Redesigning a minibinder against the EutS shell protein, edit by edit

The target in this talk is the bacterial microcompartment shell protein EutS, and the binder is a small helical protein. Every structure and every binding outcome described here was computed, not measured at the bench.

Target sequence: MNKERIIQEFVPGKQVTLAHLIAHPGEELAKKIGVPDAGAIGIMTLTPGETAMIAGDLAMKAADVHIGFLDRFSGALVIYGTVGAVEEALLQTVSGLGRLLNFTLCELTKS

Starting binder sequence: SRETAEIVFRLLLEAGNLEPVTIFLKRIKEILKREGLNSEEYKRAFRRVREEVVRENGPSEFLEEALKALEEILSS

A model of the two together, with the target as the first chain:
């Protein structure tokens, strides 16, 4: 294991570390996550973690999605809605963070 | 909270990309250190989540690498 402390140069600033869409997650997974049985679940993880609040706002303004939960400490945003709405929300939020706040971006992935 | 962290970890395992898993685990370690909390409880909880994913989705090289990262990063 490398050093136990955060290496400042390792995380130079603002980035989207994950943007992922789960299509048709099924009743059991939706229940474990604590969201309604929806067409899709989206997850985004971000640094710094407080950005999750901004990402949630951007996502809801971009498409017809709902916040499943938001955790500013771990930097996680979970959204749900139809597959198309979740995809649009994730894409627009990632793009918006890049344009408005100079975040380093990642690709949207799907499962 | 630990419950929220377990949910995030579950979703990271569904995403199938090791880099975000590693970043998340290191962040959890730093938070636990800062809060004076027991990393062994979190490690056990995350291991149970990983075992659930193996049971539901089947084993994979990714899930084996995720277990290695979990054991290495959250070791006491």
């Amino acid at each position: 294991m490398n050093k136990e402390r955060i290496i400042q140069e390792f995380v130079p600033g603002k980035q989207v570390t994950l943007a992922h869409l789960i299509a048709h997650p099924g009743e059991e997974l939706a229940k474990k996550i604590g969201v309604p049985d929806a067409g899709a679940i989206g997850i985004m993880t971000l640094t710094p973690g407080e950005t999750a609040m901004i990402a949630g706002d951007l996502a809801m303004k971009a498409a017809d999605v709902h916040i499943g939960f938001l955790d500013r400490f771990s930097g996680a945003l979970v959204i749900y809605g139809t597959v198309g709405a979740v995809e649009e929300a994730l894409l627009q939020t990632v793009s918006g963070l890049g344009r408005l706040l100079n975040f380093t971006l990642c690709e949207l992935t799907k499962s | 909270s630990r419950e929220t962290a377990e949910i995030v970890f579950r979703l990271l395992l569904e995403a199938g990309n090791l880099e975000p898993v590693t970043i998340f685990l290191k962040r959890i370690k730093e938070i636990l250190k800062r809060e004076g909390l027991n990393s062994e409880e979190y490690k056990r909880a995350f291991r149970r989540v990983r075992e659930e994913v193996v049971r539901e989705n089947g084993p994979s090289e990714f899930l084996e690498e995720a277990l290695k990262a979990l054991e290495e990063i959250l070791s006491s």

The first variant carried three edits to the binder, L11D, E30L and E56W. If they are made together, the binder is predicted to bind the target much worse. In the starting design, L11 sat on helix 1 against I33, I43 and V78 of the target, a greasy patch. E30, on helix 2, had no steady contact, and E56, on helix 3, only grazed the target's K32. With the edits, the modelled complex no longer settled into a reliable arrangement. A likely reason is that D11 brought a negative charge to an oily surface, though the edits were not separated. The starting design remained the current lead.

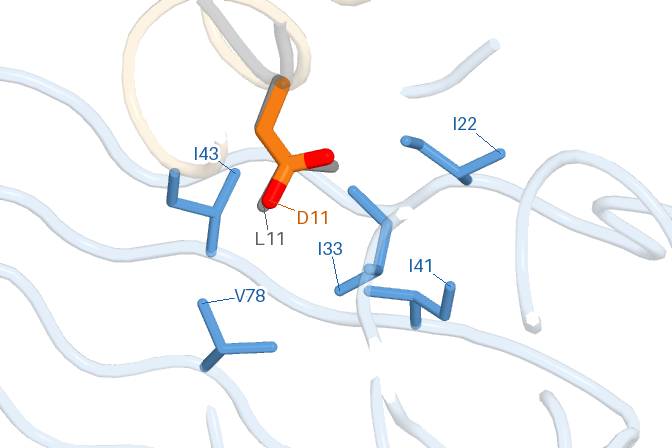
Close-up of L11D, with the variant laid onto the earlier design's pose: the old side chain is gray, the new one orange, and target residues I22, I33, I41, I43 and V78 are blue. In every panel, a dashed line is a polar contact in that particular model; the text counts only contacts that most of the models share.

The second variant combined K29D and K33R on helix 2 with L74W on helix 4. Predicted binding of the target after these edits remained comparable. None of the three binder positions had a steady target contact before, and none gained one. K29D reversed a charge, K33R kept one, and L74W swapped one greasy side chain for a larger one. The simplest inference is that side chains facing away from the target have little to say about binding. With nothing gained, none of these edits was carried forward.

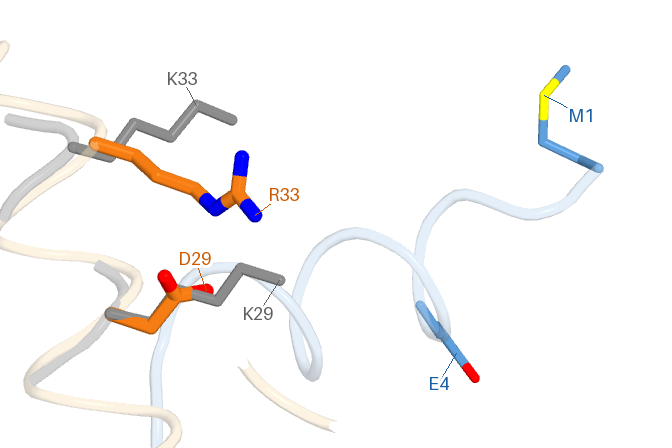
Close-up of K29D and K33R, with target residues M1 and E4.

Next came L11H, I31F and E72T. For this variant, binding to the target probably deteriorates, and by a wide margin. L11 again gave up its place against the target's I33, I43 and V78, this time to a polar ring. On helix 2, I31 had rested on the target's F73, and phenylalanine replaced it there. E72, on helix 4, had touched nothing steadily. No trustworthy pose came out of the modelling, so the new contacts can't be read. Histidine's polarity is a plausible problem at position 11, but I31F changed an interface residue too. The lead was unchanged.

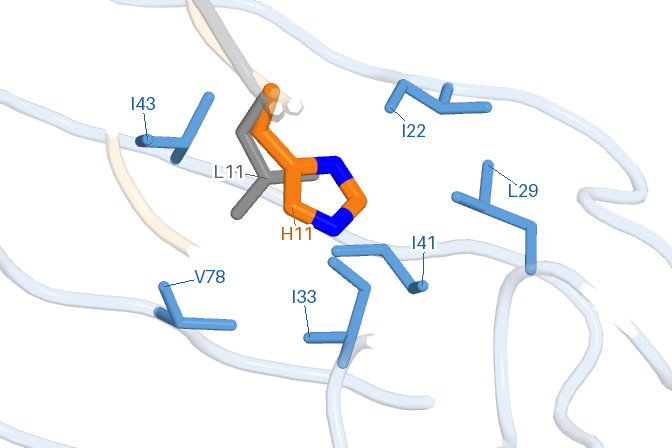
Close-up of L11H, with the variant laid onto the earlier design's pose and target residues I22, L29, I33, I41, I43 and V78.

The fourth variant put V8Y, R10E and L11A side by side on helix 1. Flag on this set: a large predicted loss of affinity. V8 had lain against the target's F69 and A76. R10 had rested on L29 while its positive charge sat close to that of K32. Reversing that charge might have looked attractive, but the variant had no dependable pose to show whether E10 ever met K32. Meanwhile A11 offered much less greasy surface than leucine, which may have contributed. The three edits can't be told apart, and the lead stayed put.

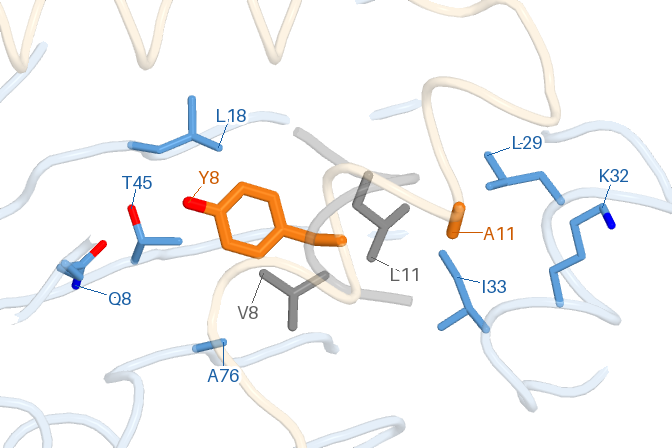
Close-up of V8Y and L11A, with target residues Q8, L18, L29, K32, I33, T45 and A76.

L11H then returned in new company, with E52Q and I73L. Comment attached to this variant: the edits seem, by prediction, to hurt binding badly. E52, on helix 3, had formed a salt bridge with the target's K32, and glutamine carries no charge with which to keep it. I73, on helix 4, had no steady contact. The predicted complex was again too uncertain to interpret. Two useful interactions were put at risk at once, the greasy one at L11 and the charged one at E52, so neither edit can be blamed alone. Nothing was carried forward.

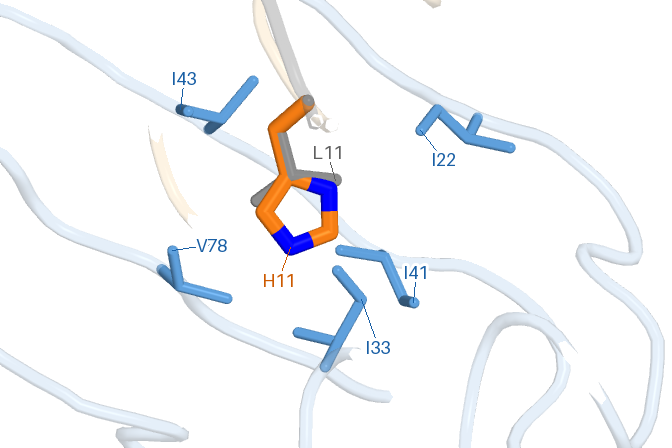
Close-up of L11H, with the variant laid onto the earlier design's pose and target residues I22, I33, I41, I43 and V78.

The sixth variant held I7A, L11F and R27K. Adding these to the binder should, on the prediction, make binding much weaker. I7 had sat on helix 1 against the target's I33 and F69, and R27, on helix 2, had used its side chain to hydrogen-bond to the backbone of F73. Here position 11 stayed greasy and position 27 stayed positive, yet the model found no arrangement it could stand behind. Alanine's small size at position 7 probably cost some greasy contact, but that is only one of three candidates. The lead held.

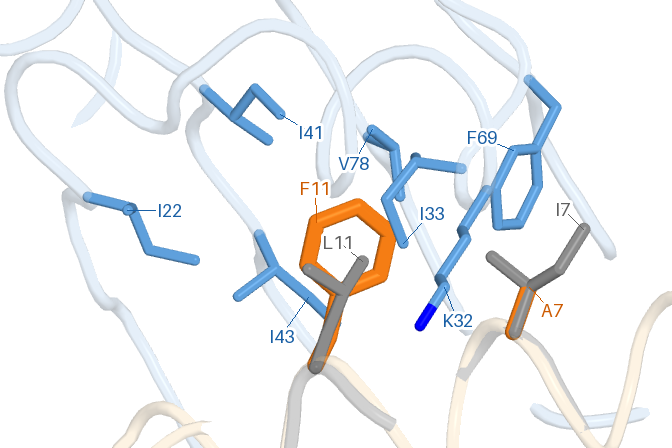
Close-up of L11F and I7A, with the variant laid onto the earlier design's pose and target residues I22, K32, I33, I41, I43, F69 and V78.

Then came L11M, L12S and A15L, all on helix 1. If these edits are made, the binder is expected to bind the target much worse. This time there was a pose to examine, and it differed from the lead's. M11 and S12 had no steady target contacts, whereas L11 had been well seated and L12 had lightly touched L18 and T45. A15 had rested on the target's L18 and H20, while L15 met I22 and L29 instead. The larger side chain at 15 may have forced the helix to sit differently, but the other edits could have done so too. The lead was kept.

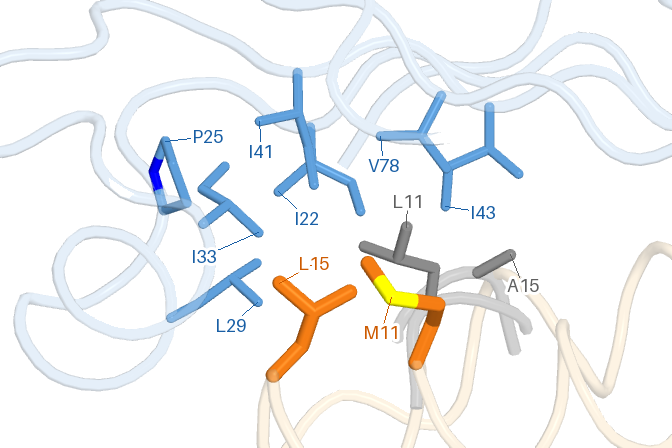
Close-up of L11M and A15L, with target residues I22, P25, L29, I33, I41, I43 and V78.

The eighth variant brought together E14L, R27F and E30R. Predicted binding of the target after these edits deteriorated sharply. E14, on helix 1, had lain along the target's I22 and L29. R27 had its hydrogen bond to the backbone of F73, and phenylalanine's side chain can't make one. E30 had no steady contact to lose. The modelled pose was unreliable, so the lost hydrogen bond is a reasonable suspect and no more than that. The starting design was still the one to beat.

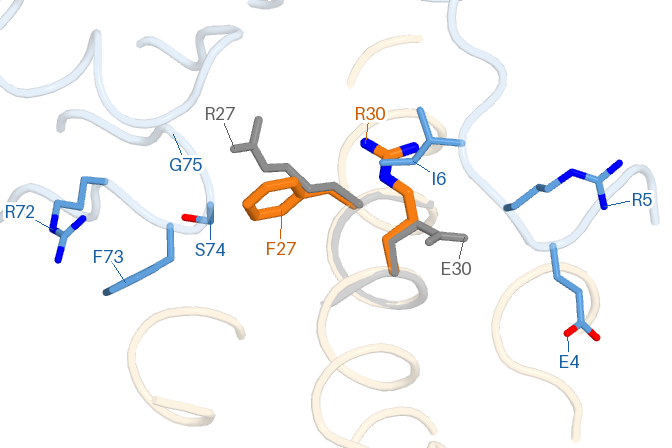
Close-up of R27F and E30R, with the variant laid onto the earlier design's pose and target residues E4, R5, I6, R72, F73, S74 and G75.

L11I, E14R and K33E followed. For this variant, binding to the target probably deteriorates, again by a lot. The contacts looked deceptively healthy. I11 still met the target's I33 and V78 and added F69, though it gave up I43. R14 kept L29 but not I22, and A15 lost L18. Position 33 was idle before and after. Isoleucine is as greasy as leucine but branches differently, so shape may matter at position 11. The small contact changes don't fully explain so large a drop. No edit was kept.

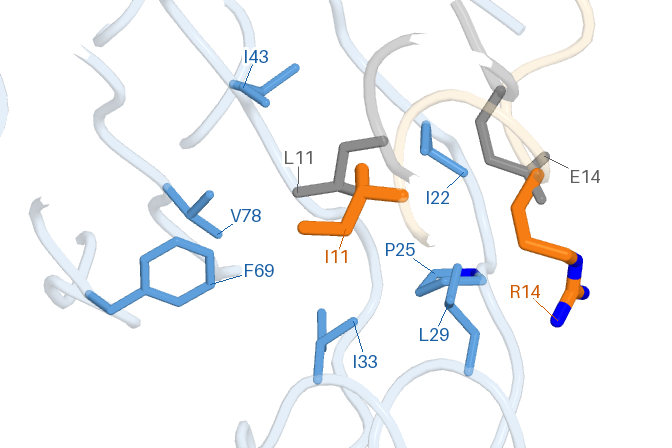
Close-up of L11I and E14R, with target residues I22, P25, L29, I33, I43, F69 and V78.

The tenth variant carried I7M on helix 1, with P20A and I31V on helix 2. Flag on this set: a possible affinity gain, by prediction. M7 held the same target residues as I7 had, I33 and F69. A20 stayed on L18, as P20 had. V31 only brushed F73, a looser touch than I31's, while the unchanged N17 picked up L18. The contacts alone don't account for the improvement, and the edits weren't tested singly. All three were carried forward, and this became the current lead.

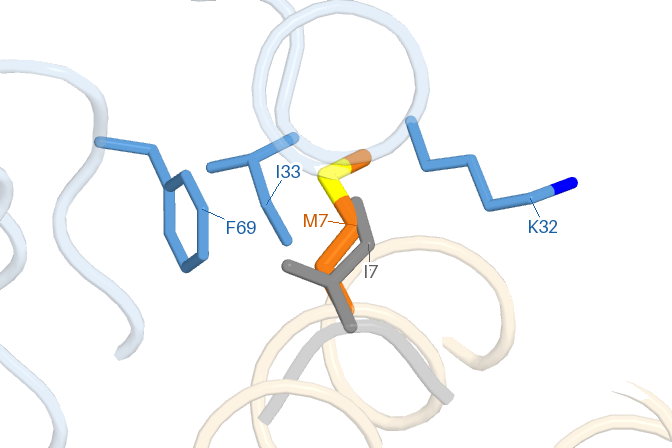
Close-up of I7M, with target residues K32, I33 and F69.

On that new lead, the next variant placed E14L, A15D and Y42D. Comment attached to it: these edits seem, in the model, to hurt binding severely. E14 now rested on the target's L29, and A15 on L18 and H20. Y42, on helix 3, had no steady contact. The variant gave no reliable pose. A charged aspartate in place of a small, uncharged alanine is a plausible source of trouble at position 15, but E14L was there as well. The lead from the previous round stood.

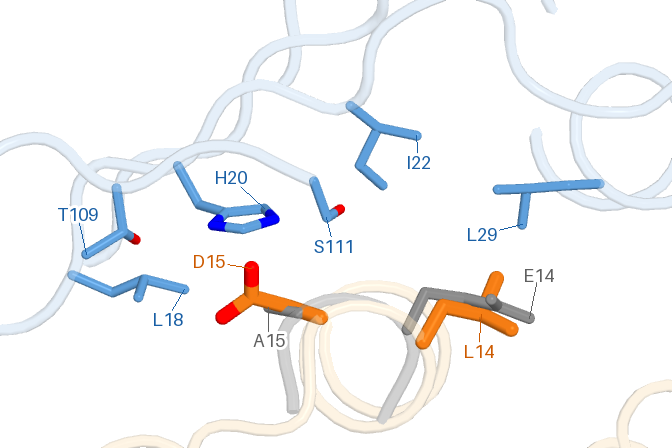
Close-up of A15D and E14L, with the variant laid onto the earlier design's pose and target residues L18, H20, I22, L29, T109 and S111.

T4D, A20I and V31A came next. Adding them to the binder should make binding weaker, according to the prediction, though not drastically so. D4 still touched the target's F69 and D71, but now set a negative charge near that of D71. I20 reached H20 as well as L18, and A31 rested on F73. L11 even gained I22 and I41, and the backbone of S1 hydrogen-bonded to D71. Against that, N17 lost L18 and E52 lost its salt bridge with K32. That lost charge pairing may have outweighed the gains. The lead didn't change.

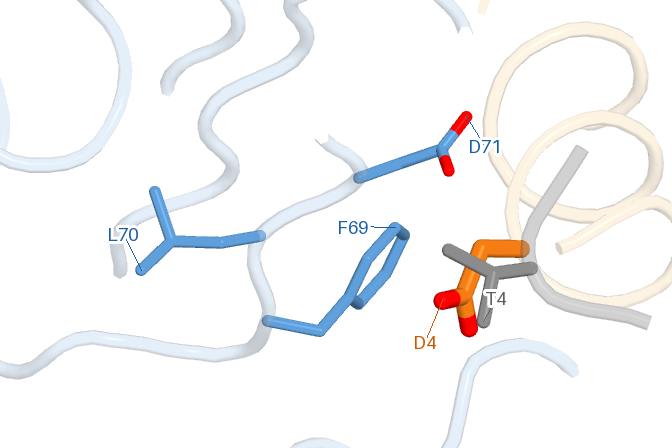
Close-up of T4D, with target residues F69, L70 and D71.

The thirteenth variant joined L11V, L32N and E56D. If these edits are made, the binder is predicted to bind the target worse. In the lead, L11 touched L29, I33, I43 and V78 of the target. V11 kept only I43 and V78, as might be expected of a shorter side chain. N32 had no steady contact, nor had L32. D56 left its faint touch on K32 and met the target's E28, an acid beside an acid. M7 and L12 gained contacts, while T4 lost F69. The edits were dropped.

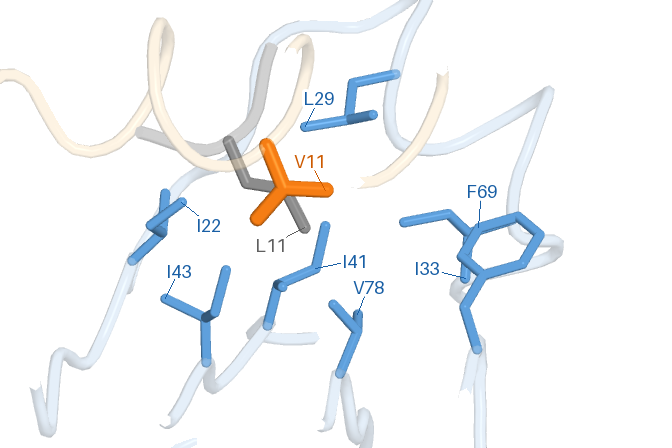
Close-up of L11V, with target residues I22, L29, I33, I41, I43, F69 and V78.

L11I was then tried again, now with A15S and R27T. Predicted binding after these edits deteriorated heavily. In this lead R27 rested on the target's S74, no longer showing the hydrogen bond to F73. T27 is much shorter and uncharged, and S15 is slightly larger and more polar than alanine. The modelled pose wasn't dependable, so the reach lost at position 27 is only a guess at the cause. The lead survived.

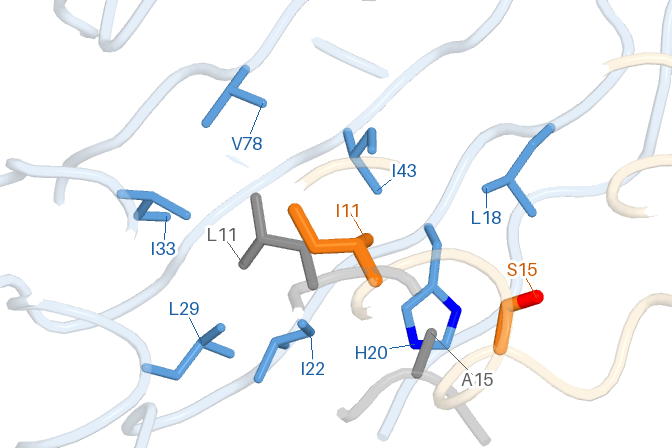
Close-up of L11I and A15S, with target residues L18, H20, I22, L29, I33, I43 and V78.

The following variant was smaller, just R27L and E56D. For it, binding to the target probably deteriorates, and greatly. E56 had only skimmed K32, and E56D had already appeared in a variant with a milder predicted loss. That points toward R27L without proving it. Leucine gives up both the charge and the hydrogen-bonding ability of arginine, a sensible suspect near the target's S74. With no reliable pose, the contacts can't settle it. Neither edit was retained.

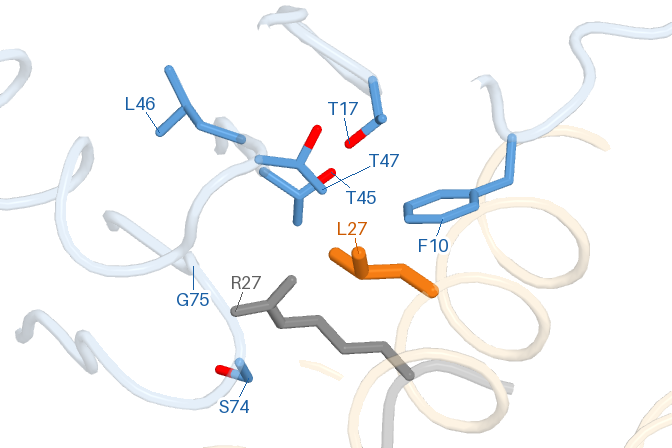
Close-up of R27L, with target residues F10, T17, T45, L46, T47, S74 and G75.

N17S and R27H made up the next variant. Flag on this pair: a possible gain in affinity, as computed. S17, in the loop after helix 1, lost N17's contact with the target's L18. H27, by contrast, hydrogen-bonded to T17 and to the backbone of S74, and lay against T17, T45 and L46. The binder shifted: L11 gained I22 and I41, and the backbone of S1 hydrogen-bonded to D71, while T4 and V8 lost F69. Histidine's mix of ring and polar atoms seems well suited to this spot. Both edits were carried into the new lead.

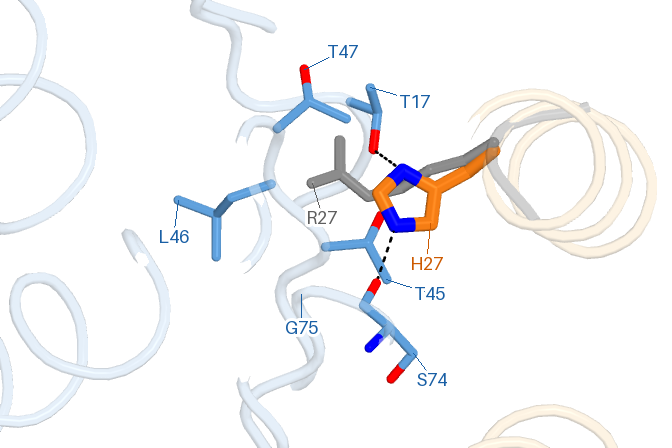
Close-up of R27H, with the old binder laid onto the new pose and target residues T17, T45, L46, T47, S74 and G75.

Two tyrosines came next, M7Y and A15Y. Comment attached to them: together they seem, by prediction, to hurt binding badly. Y7 touched the target's I33 as well as F69. Y15 kept I22 and added P25 and L29, with its backbone hydrogen-bonding to S111. Yet L11 lost I22 and V78, and E14 lost L29. Two bulky side chains probably disturbed their neighbors, so contacts gained at the edited positions were paid for next door. The lead was unaltered.

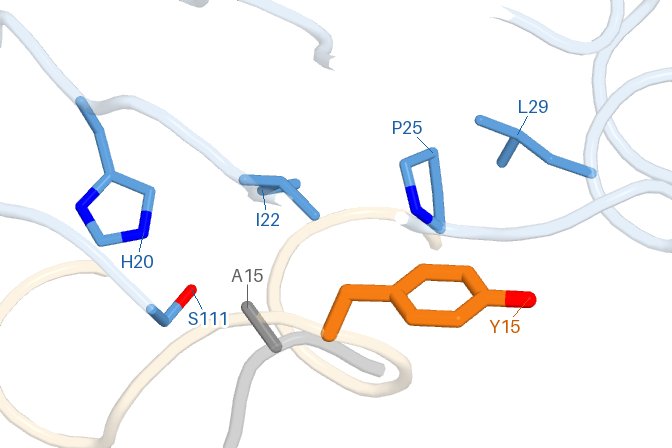
Close-up of A15Y, with target residues H20, I22, P25, L29 and S111.

L12W and I28S followed. Adding them to the binder should make binding much weaker, the model suggested. W12 kept L12's contacts with the target's L18 and I43 and added H20. S28 rested on F73, where I28 had only skimmed S74. But L11 lost I22, F24 lost T45, and the backbone hydrogen bond from S1 to D71 disappeared, even as T4 gained one to the same residue. Tryptophan's bulk may have pushed the rest of the helix out of place. These edits went no further.

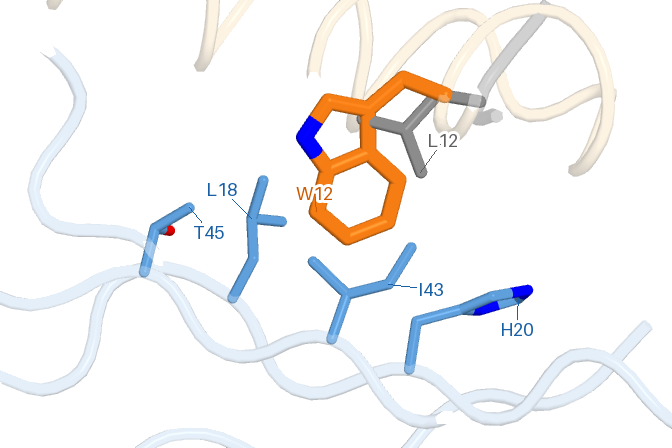
Close-up of L12W, with target residues L18, H20, I43 and T45.

Then R2M, T4E and R10Y were made together on helix 1. If these edits are made, the binder is predicted to bind the target better. Position 2 had no steady contact either way. E4 touched F69 as well as D71, despite placing its negative charge near that of D71. Y10 kept K32, gained L29, and removed the positive charge that had sat close to K32. Relief of that repulsion is a plausible help, but no variant isolated it. V8 also regained F69, and Y42 reached F73. All three edits were kept.

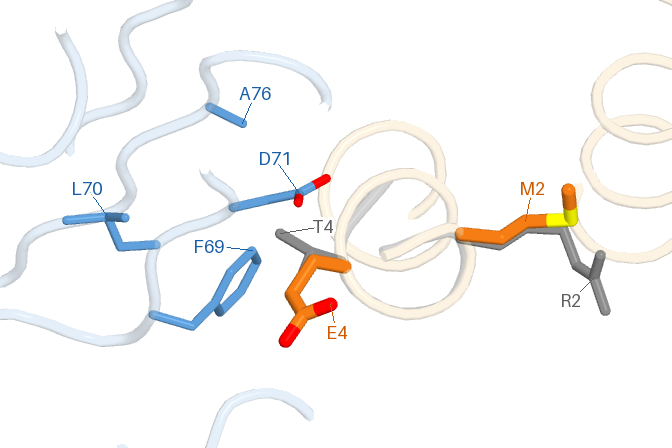
Close-up of T4E and R2M, with target residues F69, L70, D71 and A76.

That was the last variant, and its design finished as the overall best, with a large predicted improvement over the start and a confidently modelled interface. It carries R2M, T4E, I7M, R10Y, N17S, P20A, R27H and I31V.

Final binder sequence: SMEEAEMVFYLLLEAGSLEAVTIFLKHIKEVLKREGLNSEEYKRAFRRVREEVVRENGPSEFLEEALKALEEILSS

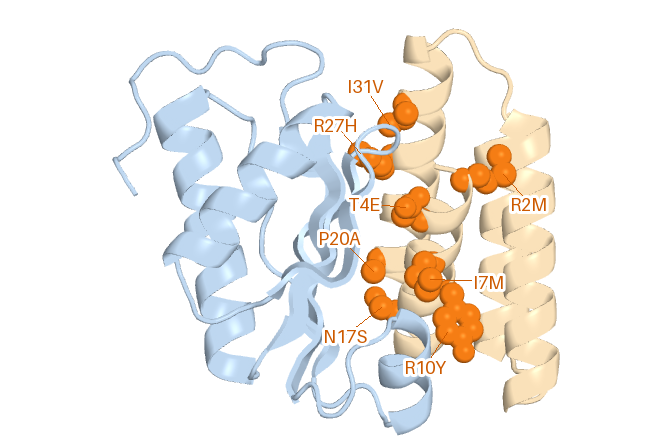
The whole final complex, with the target in pale blue, the binder in pale orange, and the side chains that differ from the start as orange spheres.

So what does this target want from a binder? The predictions favor a greasy helix 1 with L11 at its heart. In the final model L11 touches I22, L29, I33, I41, I43 and V78 of the target, and every replacement tried there, whether charged, polar, smaller or merely reshaped, came with a predicted loss. None was tested alone, but the pattern argues for leaving that leucine be. Around it, the predictions favor medium-sized greasy side chains: methionine at 7, valine at 8 and leucine at 12. Alanine or tyrosine at 7, tyrosine at 8, and serine or tryptophan at 12 all appeared in losing company.

Position 15 is best kept as alanine, since larger, polar and charged substitutes all sat in poor variants. Keeping E14 also looks prudent, as leucine and arginine fared badly there in combination. At position 10, an uncharged aromatic beside the target's K32 looks better than arginine. Position 4 is less clear: aspartate came with a loss and glutamate with a gain, though both put a negative charge near D71.

On helix 2, position 27 favors histidine, which can both hydrogen-bond and lie against T17, T45 and L46. Lysine, phenylalanine, threonine and leucine all accompanied large predicted losses. Small greasy residues suit positions 20 and 31, as alanine and valine, beside the target's H20 and F73. Positions that never touch the target, such as 29 and 74, seem free to vary. Above all, the predictions warn against judging an edit by its own new contacts, because a bulky side chain can gain some while its neighbors lose theirs.